# Editing an antibody Fv against a CSD domain-containing protein

The target is a CSD domain-containing protein from Actinomycetota.

Target sequence: MGPGRTSRRSGAVAAFDDGSGLGEVVDEAGDRWPFHCTAVADGSRTIAAGTAVAFTLVPGRAGRWEAADLRPA

Starting Fv and first reference, numbered sequentially along each chain: VH: EVQLVESGGALVQPGRSLRLSCAASGFTLSSYFMHWVRQAPGKGLEWVSGIFGNGNVTGYADSVKGRFTISRDNAKNSLYLQVNSLRAEDTALYYCVKGNDVKTDSGFIQDIMEYWGQGTLVTVSS VL: DIVMTQFPLSLPVTPGEPASISCRSSQSLLSSIGFNYLDWYLQKPGQSPQLLIYLASNRASGVPDRFSGSGSGTDFTLKISRVEAEDVGVYYCMQYSKWYTFGQGTRLEIK

The predicted pose of the binder on its target:
Amino acid sequence: MGPGRTSRRSGAVAAFDDGSGLGEVVDEAGDRWPFHCTAVADGSRTIAAGTAVAFTLVPGRAGRWEAADLRPA
Amino acid sequence: EVQLVESGGALVQPGRSLRLSCAASGFTLSSYFMHWVRQAPGKGLEWVSGIFGNGNVTGYADSVKGRFTISRDNAKNSLYLQVNSLRAEDTALYYCVKGNDVKTDSGFIQDIMEYWGQGTLVTVSS
Amino acid sequence: DIVMTQFPLSLPVTPGEPASISCRSSQSLLSSIGFNYLDWYLQKPGQSPQLLIYLASNRASGVPDRFSGSGSGTDFTLKISRVEAEDVGVYYCMQYSKWYTFGQGTRLEIK
């Protein structure tokens, strides 16, 4: 069973690079998910490493799973 | 300079509890992923627990789940591990470990376990 | 849970010769974005562990270029092109695709 793309998850931003717009979250199950800055829900395209977030999983480019709708918790 | 100083290890009987502490300096502890990793005498490394974000994500190895609790105190810049119902197999040197972000050649920033303390020894013996 | 298996467990080496240590995971460590969640650590005698390689192939800061990591998915290798006396210690691989799991360690010794 793949990750549930409609399930909201709790996580923490493990990394984010403003220059590339790429980041990663770790969730409550210990899984790591990449995200692009466009996934930050407030439209700012930035989020600090260390931030507690809620997010969902969606299919990304080339069928890869990624985090979406990142909202500070 | 990053420093991690563990304390609270002791010789105790099975079934007892301890609280392990890690005093951090040179950085704000709450800004980083933090971990406990243990090493039984003469044995390999075992990840025990980690705390991430504002504490909203915590993880535990199956061998300690339900018995150990990781926490931190931001005002004291300290990490804790409450170790309950201790067993002989919990005998180990317990390291406090700080995560840090590194940048790959492709531009991803990745958290890694980079800074390790010297450890505090827990001995569980009848 | 992901099981990490290292081999050999003991590796005696003549100084100046190459060394190779293997690490196998019970599940693929390859992420959806193409990175392998696999690090290598060295624990020298009497010291805390130190990071050597992250994401399977990236050398950590200050690590000599005689160390290299390779592999993908379930099979990973750490190579030392010419072993020096300071390389003695126990080498661990660690997966972080799902929580964190270390291999059992490979003890490298000078014979």

All structures and binding effects described here are computed predictions, not laboratory measurements.

1. What do heavy-chain Q110L and light-chain S32G do? Prediction: the effect is negative. Leu110 meets target Ala15 but cannot make the hydrogen bond from Gln110 to target Glu24, and Gly32 keeps little of the serine's contact with target Arg64. The salt bridge between heavy-chain Lys103 and target Asp17 also goes. Either edit could be responsible.

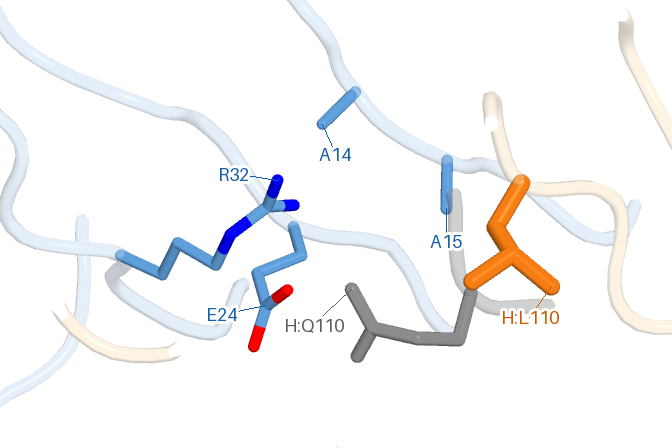
Heavy-chain Q110L, with the old side chain gray, the new one orange, and target Ala14, Ala15, Glu24 and Arg32 blue. The close-ups each come from a single predicted structure, whose polar contacts are dashed; the description keeps to bonds found in a majority of the models.

2. How do heavy-chain F52M and light-chain Y100E fare? Prediction: modelled binding is far weaker. In the reference, Phe52 rests on target Val26 and Tyr100 hydrogen-bonds to target Arg32. Removing both aromatic rings may undo these contacts, but the design cannot be placed reliably on the target, so its own contacts are unknown.

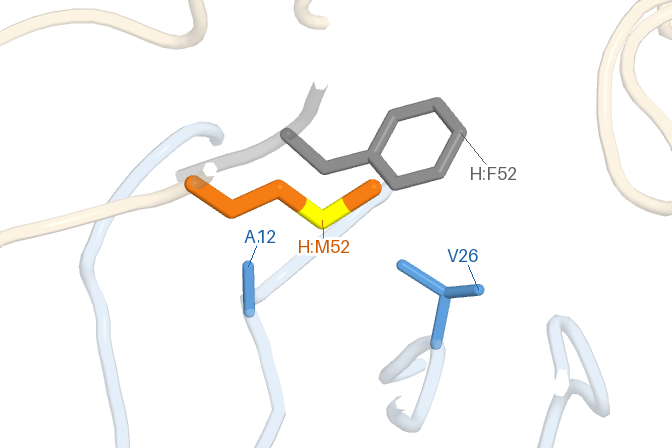
Heavy-chain F52M with target Ala12 and Val26.

3. What follows from heavy-chain V57L with light-chain Y96W? Prediction: the effect is positive, and this design becomes the reference. Leu57 keeps the valine's contacts with target Gly11 and Glu28 and adds Val26 and Asp27. Trp96, like the tyrosine, lies against target Arg32 with a backbone hydrogen bond. The Fv also shifts, and heavy-chain Asn54 and Ser106 gain hydrogen bonds, so neither edit earns the credit alone.

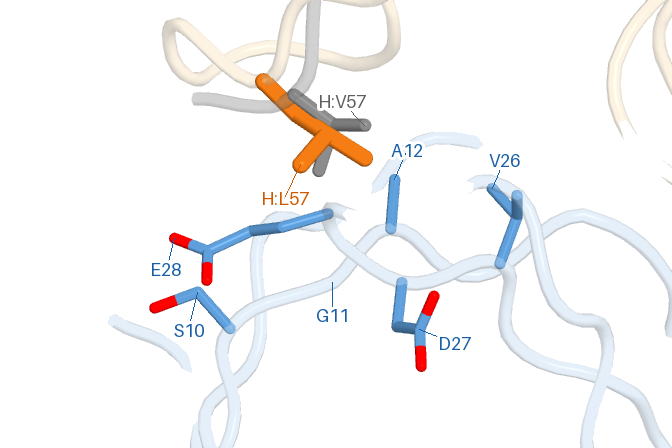
Heavy-chain V57L with target Gly11, Val26, Asp27 and Glu28.

4. What happens with heavy-chain N54D and L57V? Prediction: a large negative effect. Asp54 retains the backbone hydrogen bond with target Gly50 but loses the asparagine's contact with target Thr51 and its bond to the Ala52 backbone. Val57 reaches target Gly11 and Ala12 but leaves Val26 through Glu28. A charged side chain may suit position 54 poorly, though the paired edit leaves this uncertain.

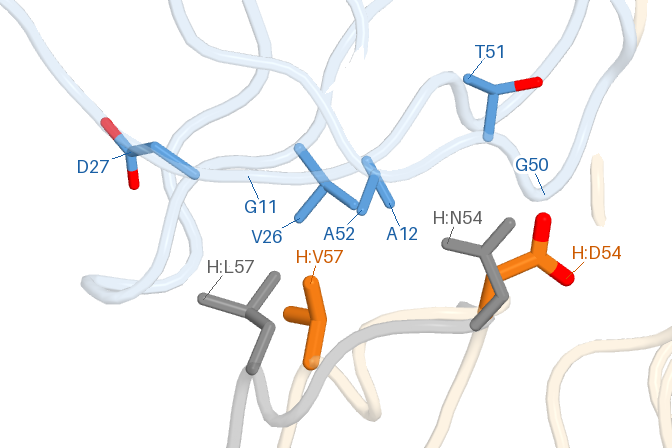
Heavy-chain N54D and L57V with target Gly11, Val26 and Gly50 through Ala52.

5. How does binding respond to heavy-chain G107L and light-chain W96D? Prediction: it is expected to weaken. Leu107 presses on target Asp17, which the glycine only grazes. Asp96 keeps the backbone hydrogen bond to target Arg32 but gives up the tryptophan's packing, and heavy-chain Phe108 leaves target Val13 through Ala15. A broad ring may serve this arginine better than an opposite charge does.

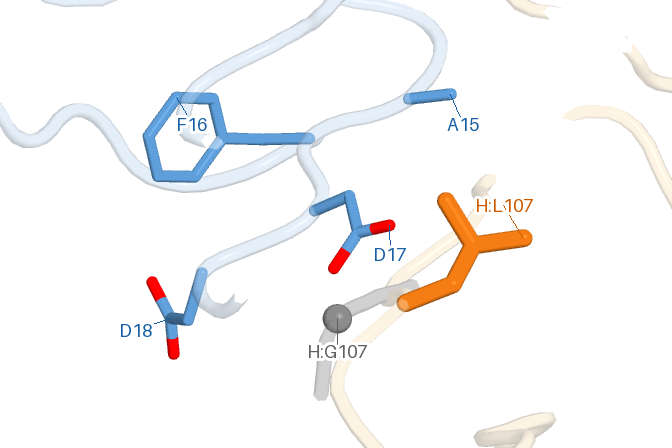
Heavy-chain G107L with target Ala15 through Asp18.

6. What comes of heavy-chain G55M and I109F? Prediction: computed binding is weaker. Both edits turn marginal contacts into closer ones, Met55 with target Ala12 and Ala52, and Phe109 with target Ala15. However, heavy-chain Ser106 loses its hydrogen bonds to target Asp17, Asp18 and Gly19, which suggests that the added bulk displaces the CDR-H3 loop.

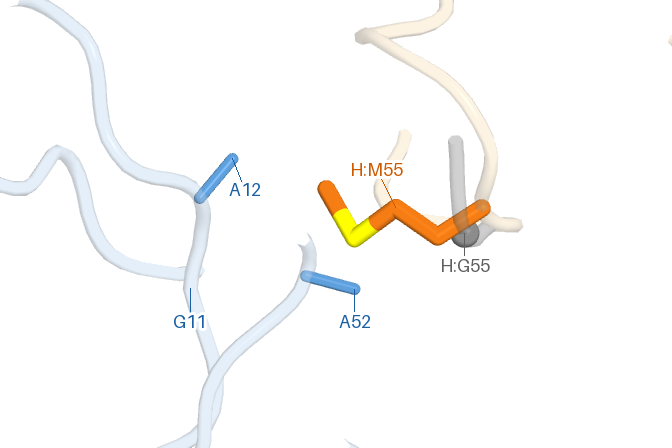
Heavy-chain G55M with target Gly11, Ala12 and Ala52.

7. What about heavy-chain L57I with light-chain I33N? Prediction: the effect is negative. Ile57 preserves the leucine's contacts and adds target Ala12. Ile33 lies along target Leu22, Gly23 and Glu24, whereas the polar Asn33 sits against target Pro34. The Fv shifts and heavy-chain Ser106 again loses its hydrogen bonds, changes that may outweigh the added packing.

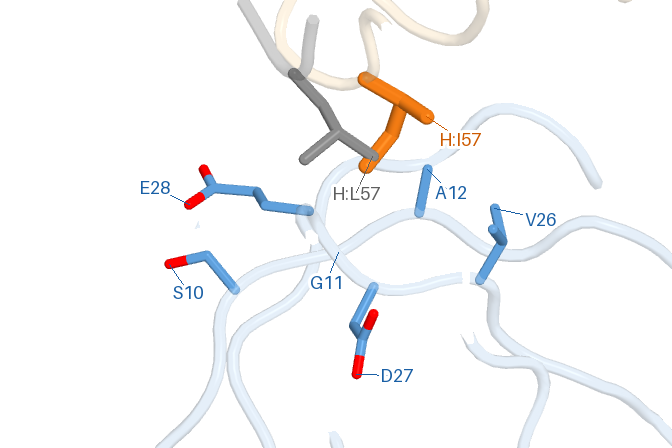
Heavy-chain L57I with target Gly11, Ala12 and Val26 through Glu28.

8. What is the effect of heavy-chain F108Y and light-chain Y100F? Prediction: strongly negative. Phe108 covers a nonpolar patch, target Val13 through Phe16 plus Ala48 and Ala49, and shares a backbone hydrogen bond with Phe16. In the shifted complex, Tyr108 lies against only target Phe16 and Asp17. Light-chain residue 100 hardly reaches target Arg32 in either form, so the new hydroxyl at 108 is the likelier cause, though it is not tested alone.

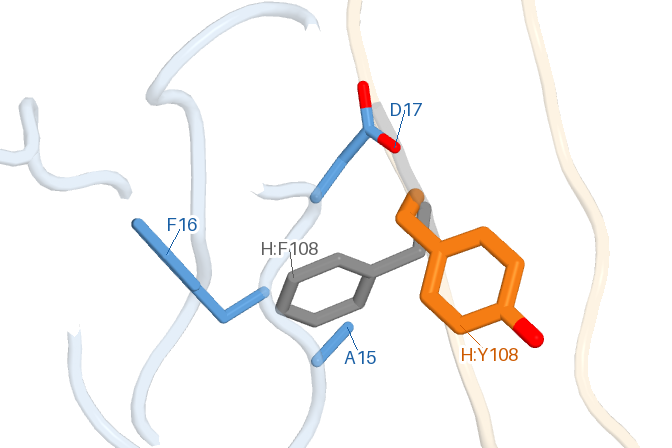
Heavy-chain F108Y with target Ala15, Phe16 and Asp17, the old binder overlaid on the new placement.

9. How do light-chain Y37G and W96Y compare with the reference? Prediction: expected binding is much weaker. Tyr37 hydrogen-bonds to target Glu24 and, like Trp96, lies against target Arg32. No dependable complex emerges for the edited design. Since the starting design accommodates Tyr96, stripping away the Tyr37 side chain is the more plausible explanation.

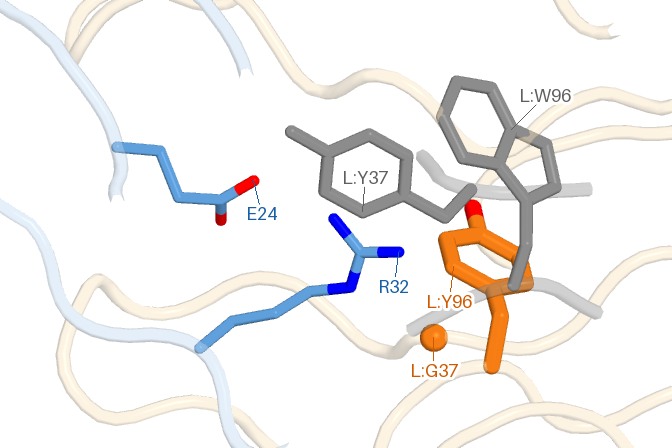
Light-chain Y37G and W96Y with target Glu24 and Arg32.

10. What do heavy-chain L57V and D101F do together? Prediction: modelled binding is stronger, and both edits pass into the reference. Asp101 has no lasting contact with the target, while Phe101 settles against target Ala14, Ala49 and Gly50. Val57 keeps target Gly11 and Asp27 but loses Val26 and Glu28. Covering small nonpolar residues with a ring probably supplies the gain, although the edits are not separated.

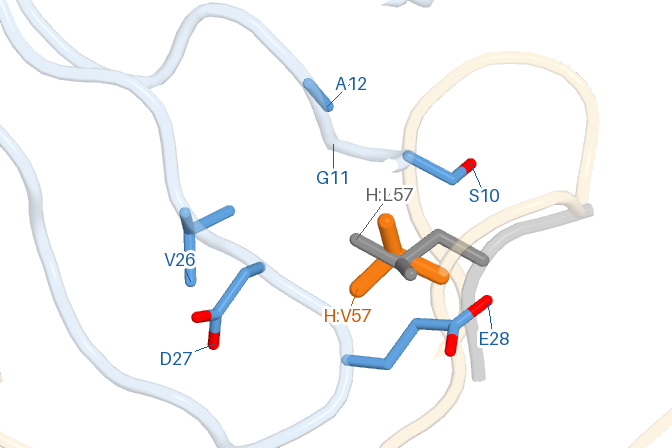
Heavy-chain L57V with target Gly11, Val26, Asp27 and Glu28.

11. What does heavy-chain F52I do alone? Prediction: its effect is negative. Phe52 now only brushes target Ala12, and Ile52 gains contact with target Val26. Nearby, though, heavy-chain Asn54 leaves target Ala52, and heavy-chain Asn56 loses hydrogen bonds to target Ser10 and Gly11. The phenylalanine may matter mainly for shaping CDR-H2.

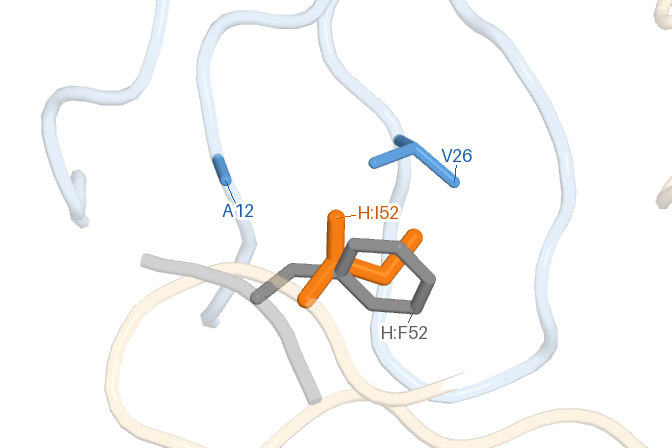
Heavy-chain F52I with target Ala12 and Val26.

12. How does the design with heavy-chain F52Q and I109K fare? Prediction: computed binding is far weaker. In the reference, Phe52 sits near target Ala12, and Ile109 shares a backbone hydrogen bond with target Phe16. Polar or charged replacements may fit these nonpolar surroundings poorly, but the new complex is too uncertain to show what changes.

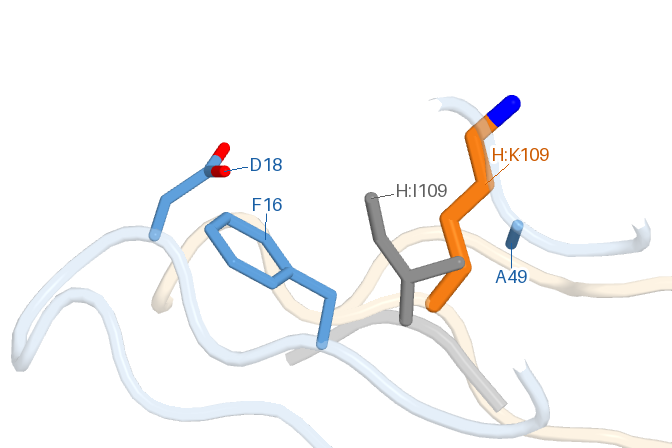
Heavy-chain I109K overlaid on the reference complex, with target Phe16, Asp18 and Ala49.

13. What results from heavy-chain I109L by itself? Prediction: a negative effect. Leu109 loses the isoleucine's backbone hydrogen bond with target Phe16 and merely skims Ala14 through Phe16. Target Asp18 also loses a salt bridge with heavy-chain Lys103 and a backbone hydrogen bond with heavy-chain Gly107. Leucine matches isoleucine in size, so branching close to the backbone may be what positions this loop.

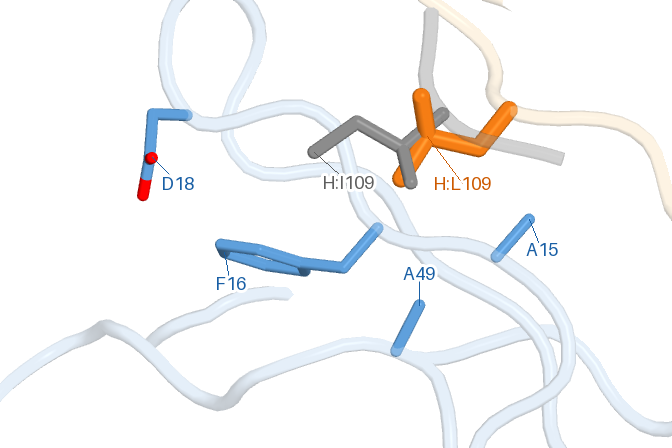
Heavy-chain I109L with target Ala15, Phe16, Asp18 and Ala49.

14. What happens with heavy-chain Q110L alone? Prediction: the effect is positive, making this design the reference. Gln110 now scarcely reaches target Ala14, whereas Leu110 rests on target Ala15, a suitable nonpolar partner. Heavy-chain Asn54 also regains hydrogen bonds to target Gly50 and Ala52. In design 1, the same edit costs a hydrogen bond to target Glu24 and comes with light-chain S32G, and either difference could explain the opposite outcome.

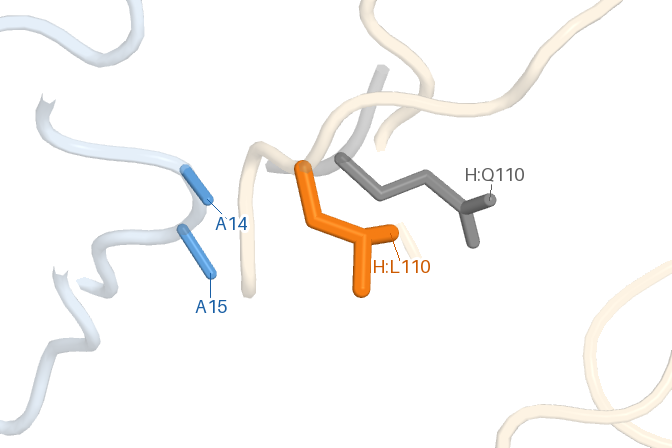
Heavy-chain Q110L with target Ala14 and Ala15.

15. Where do heavy-chain L110Q and light-chain S32I lead? Prediction: to weaker modelled binding. Gln110 gives up the leucine's contact with target Ala15, while Ile32 touches target Pro34 and Arg64 just as the serine does. Undoing the edit of design 14 could account for the result, leaving the isoleucine's own effect unclear.

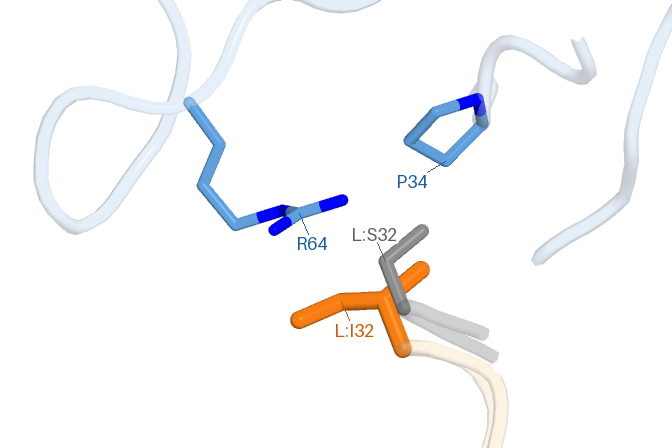
Light-chain S32I with target Pro34 and Arg64.

16. What follows from heavy-chain F52W with light-chain K98G? Prediction: the effect is negative. Trp52 makes fuller contact than the phenylalanine, reaching target Ala12 and Val26. Lys98 lies against target Gly30 and forms a salt bridge with target Asp31, but Gly98 retains only a faint contact with Gly30. Losing the charge pair may outweigh anything the larger ring adds.

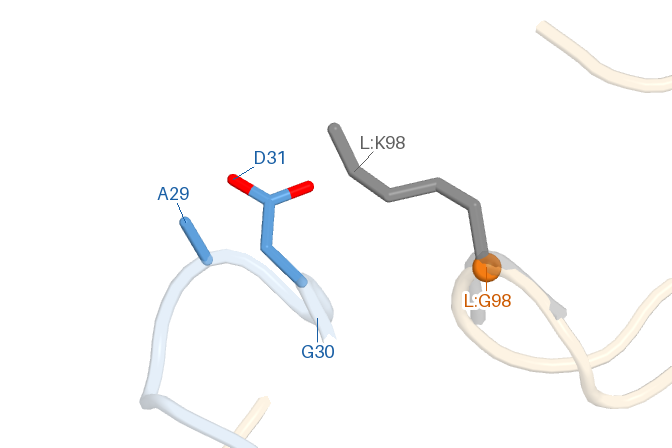
Light-chain K98G with target Ala29, Gly30 and Asp31.

The best overall is design 14, with far stronger predicted binding than the start. It carries heavy-chain D101F and Q110L and light-chain Y96W, and heavy-chain position 57 is back to valine.

Final sequence: VH: EVQLVESGGALVQPGRSLRLSCAASGFTLSSYFMHWVRQAPGKGLEWVSGIFGNGNVTGYADSVKGRFTISRDNAKNSLYLQVNSLRAEDTALYYCVKGNFVKTDSGFILDIMEYWGQGTLVTVSS VL: DIVMTQFPLSLPVTPGEPASISCRSSQSLLSSIGFNYLDWYLQKPGQSPQLLIYLASNRASGVPDRFSGSGSGTDFTLKISRVEAEDVGVYYCMQWSKWYTFGQGTRLEIK

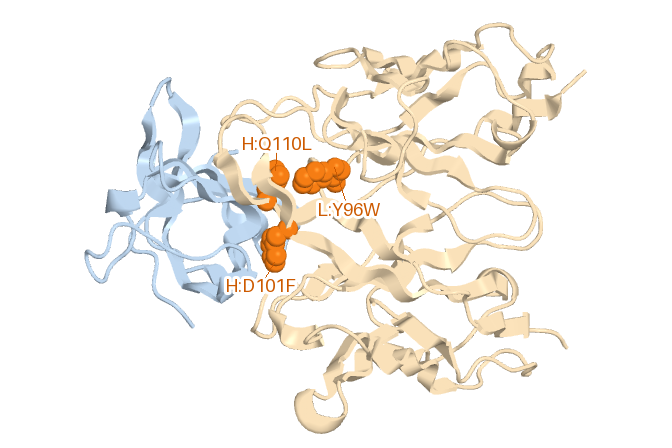
The whole final complex, with the target pale blue, the binder pale orange and side chains that differ from the start as orange spheres.

Against this target, the predictions favor nonpolar CDR-H3 side chains over the alanine-rich surface: heavy-chain Phe101 on target Ala49 and Gly50, Leu110 on target Ala15, and Phe108 on target Phe16, Asp17 and Leu22. Heavy-chain Ile109 and Asp111 add backbone hydrogen bonds with target Phe16 and Ala14, respectively. Alongside, heavy-chain Phe33 covers target Ala12, Ala14 and Val26, and the neutral heavy-chain Asn54 bonds to the target backbone at Gly50 and Ala52. Valine and leucine both appear in favored designs at heavy-chain position 57.

On the light-chain side, the predictions favor aromatic rings and matched polar groups. Tyr37 and Trp96 lie against target Arg32, Tyr37 also bonds to target Glu24, Trp99 covers target Glu28 through Gly30, and Lys98 pairs with target Asp31.

The predictions disfavor replacing heavy-chain Phe52 or Ile109, even with other nonpolar residues. Paired edits also suggest avoiding aspartate at heavy-chain 54 or light-chain 96, tyrosine at heavy-chain 108, and glycine at light-chain 37 or 98. Extra packing at one position does not by itself ensure stronger predicted binding, so each edit is best judged together with what the neighboring loops gain or lose.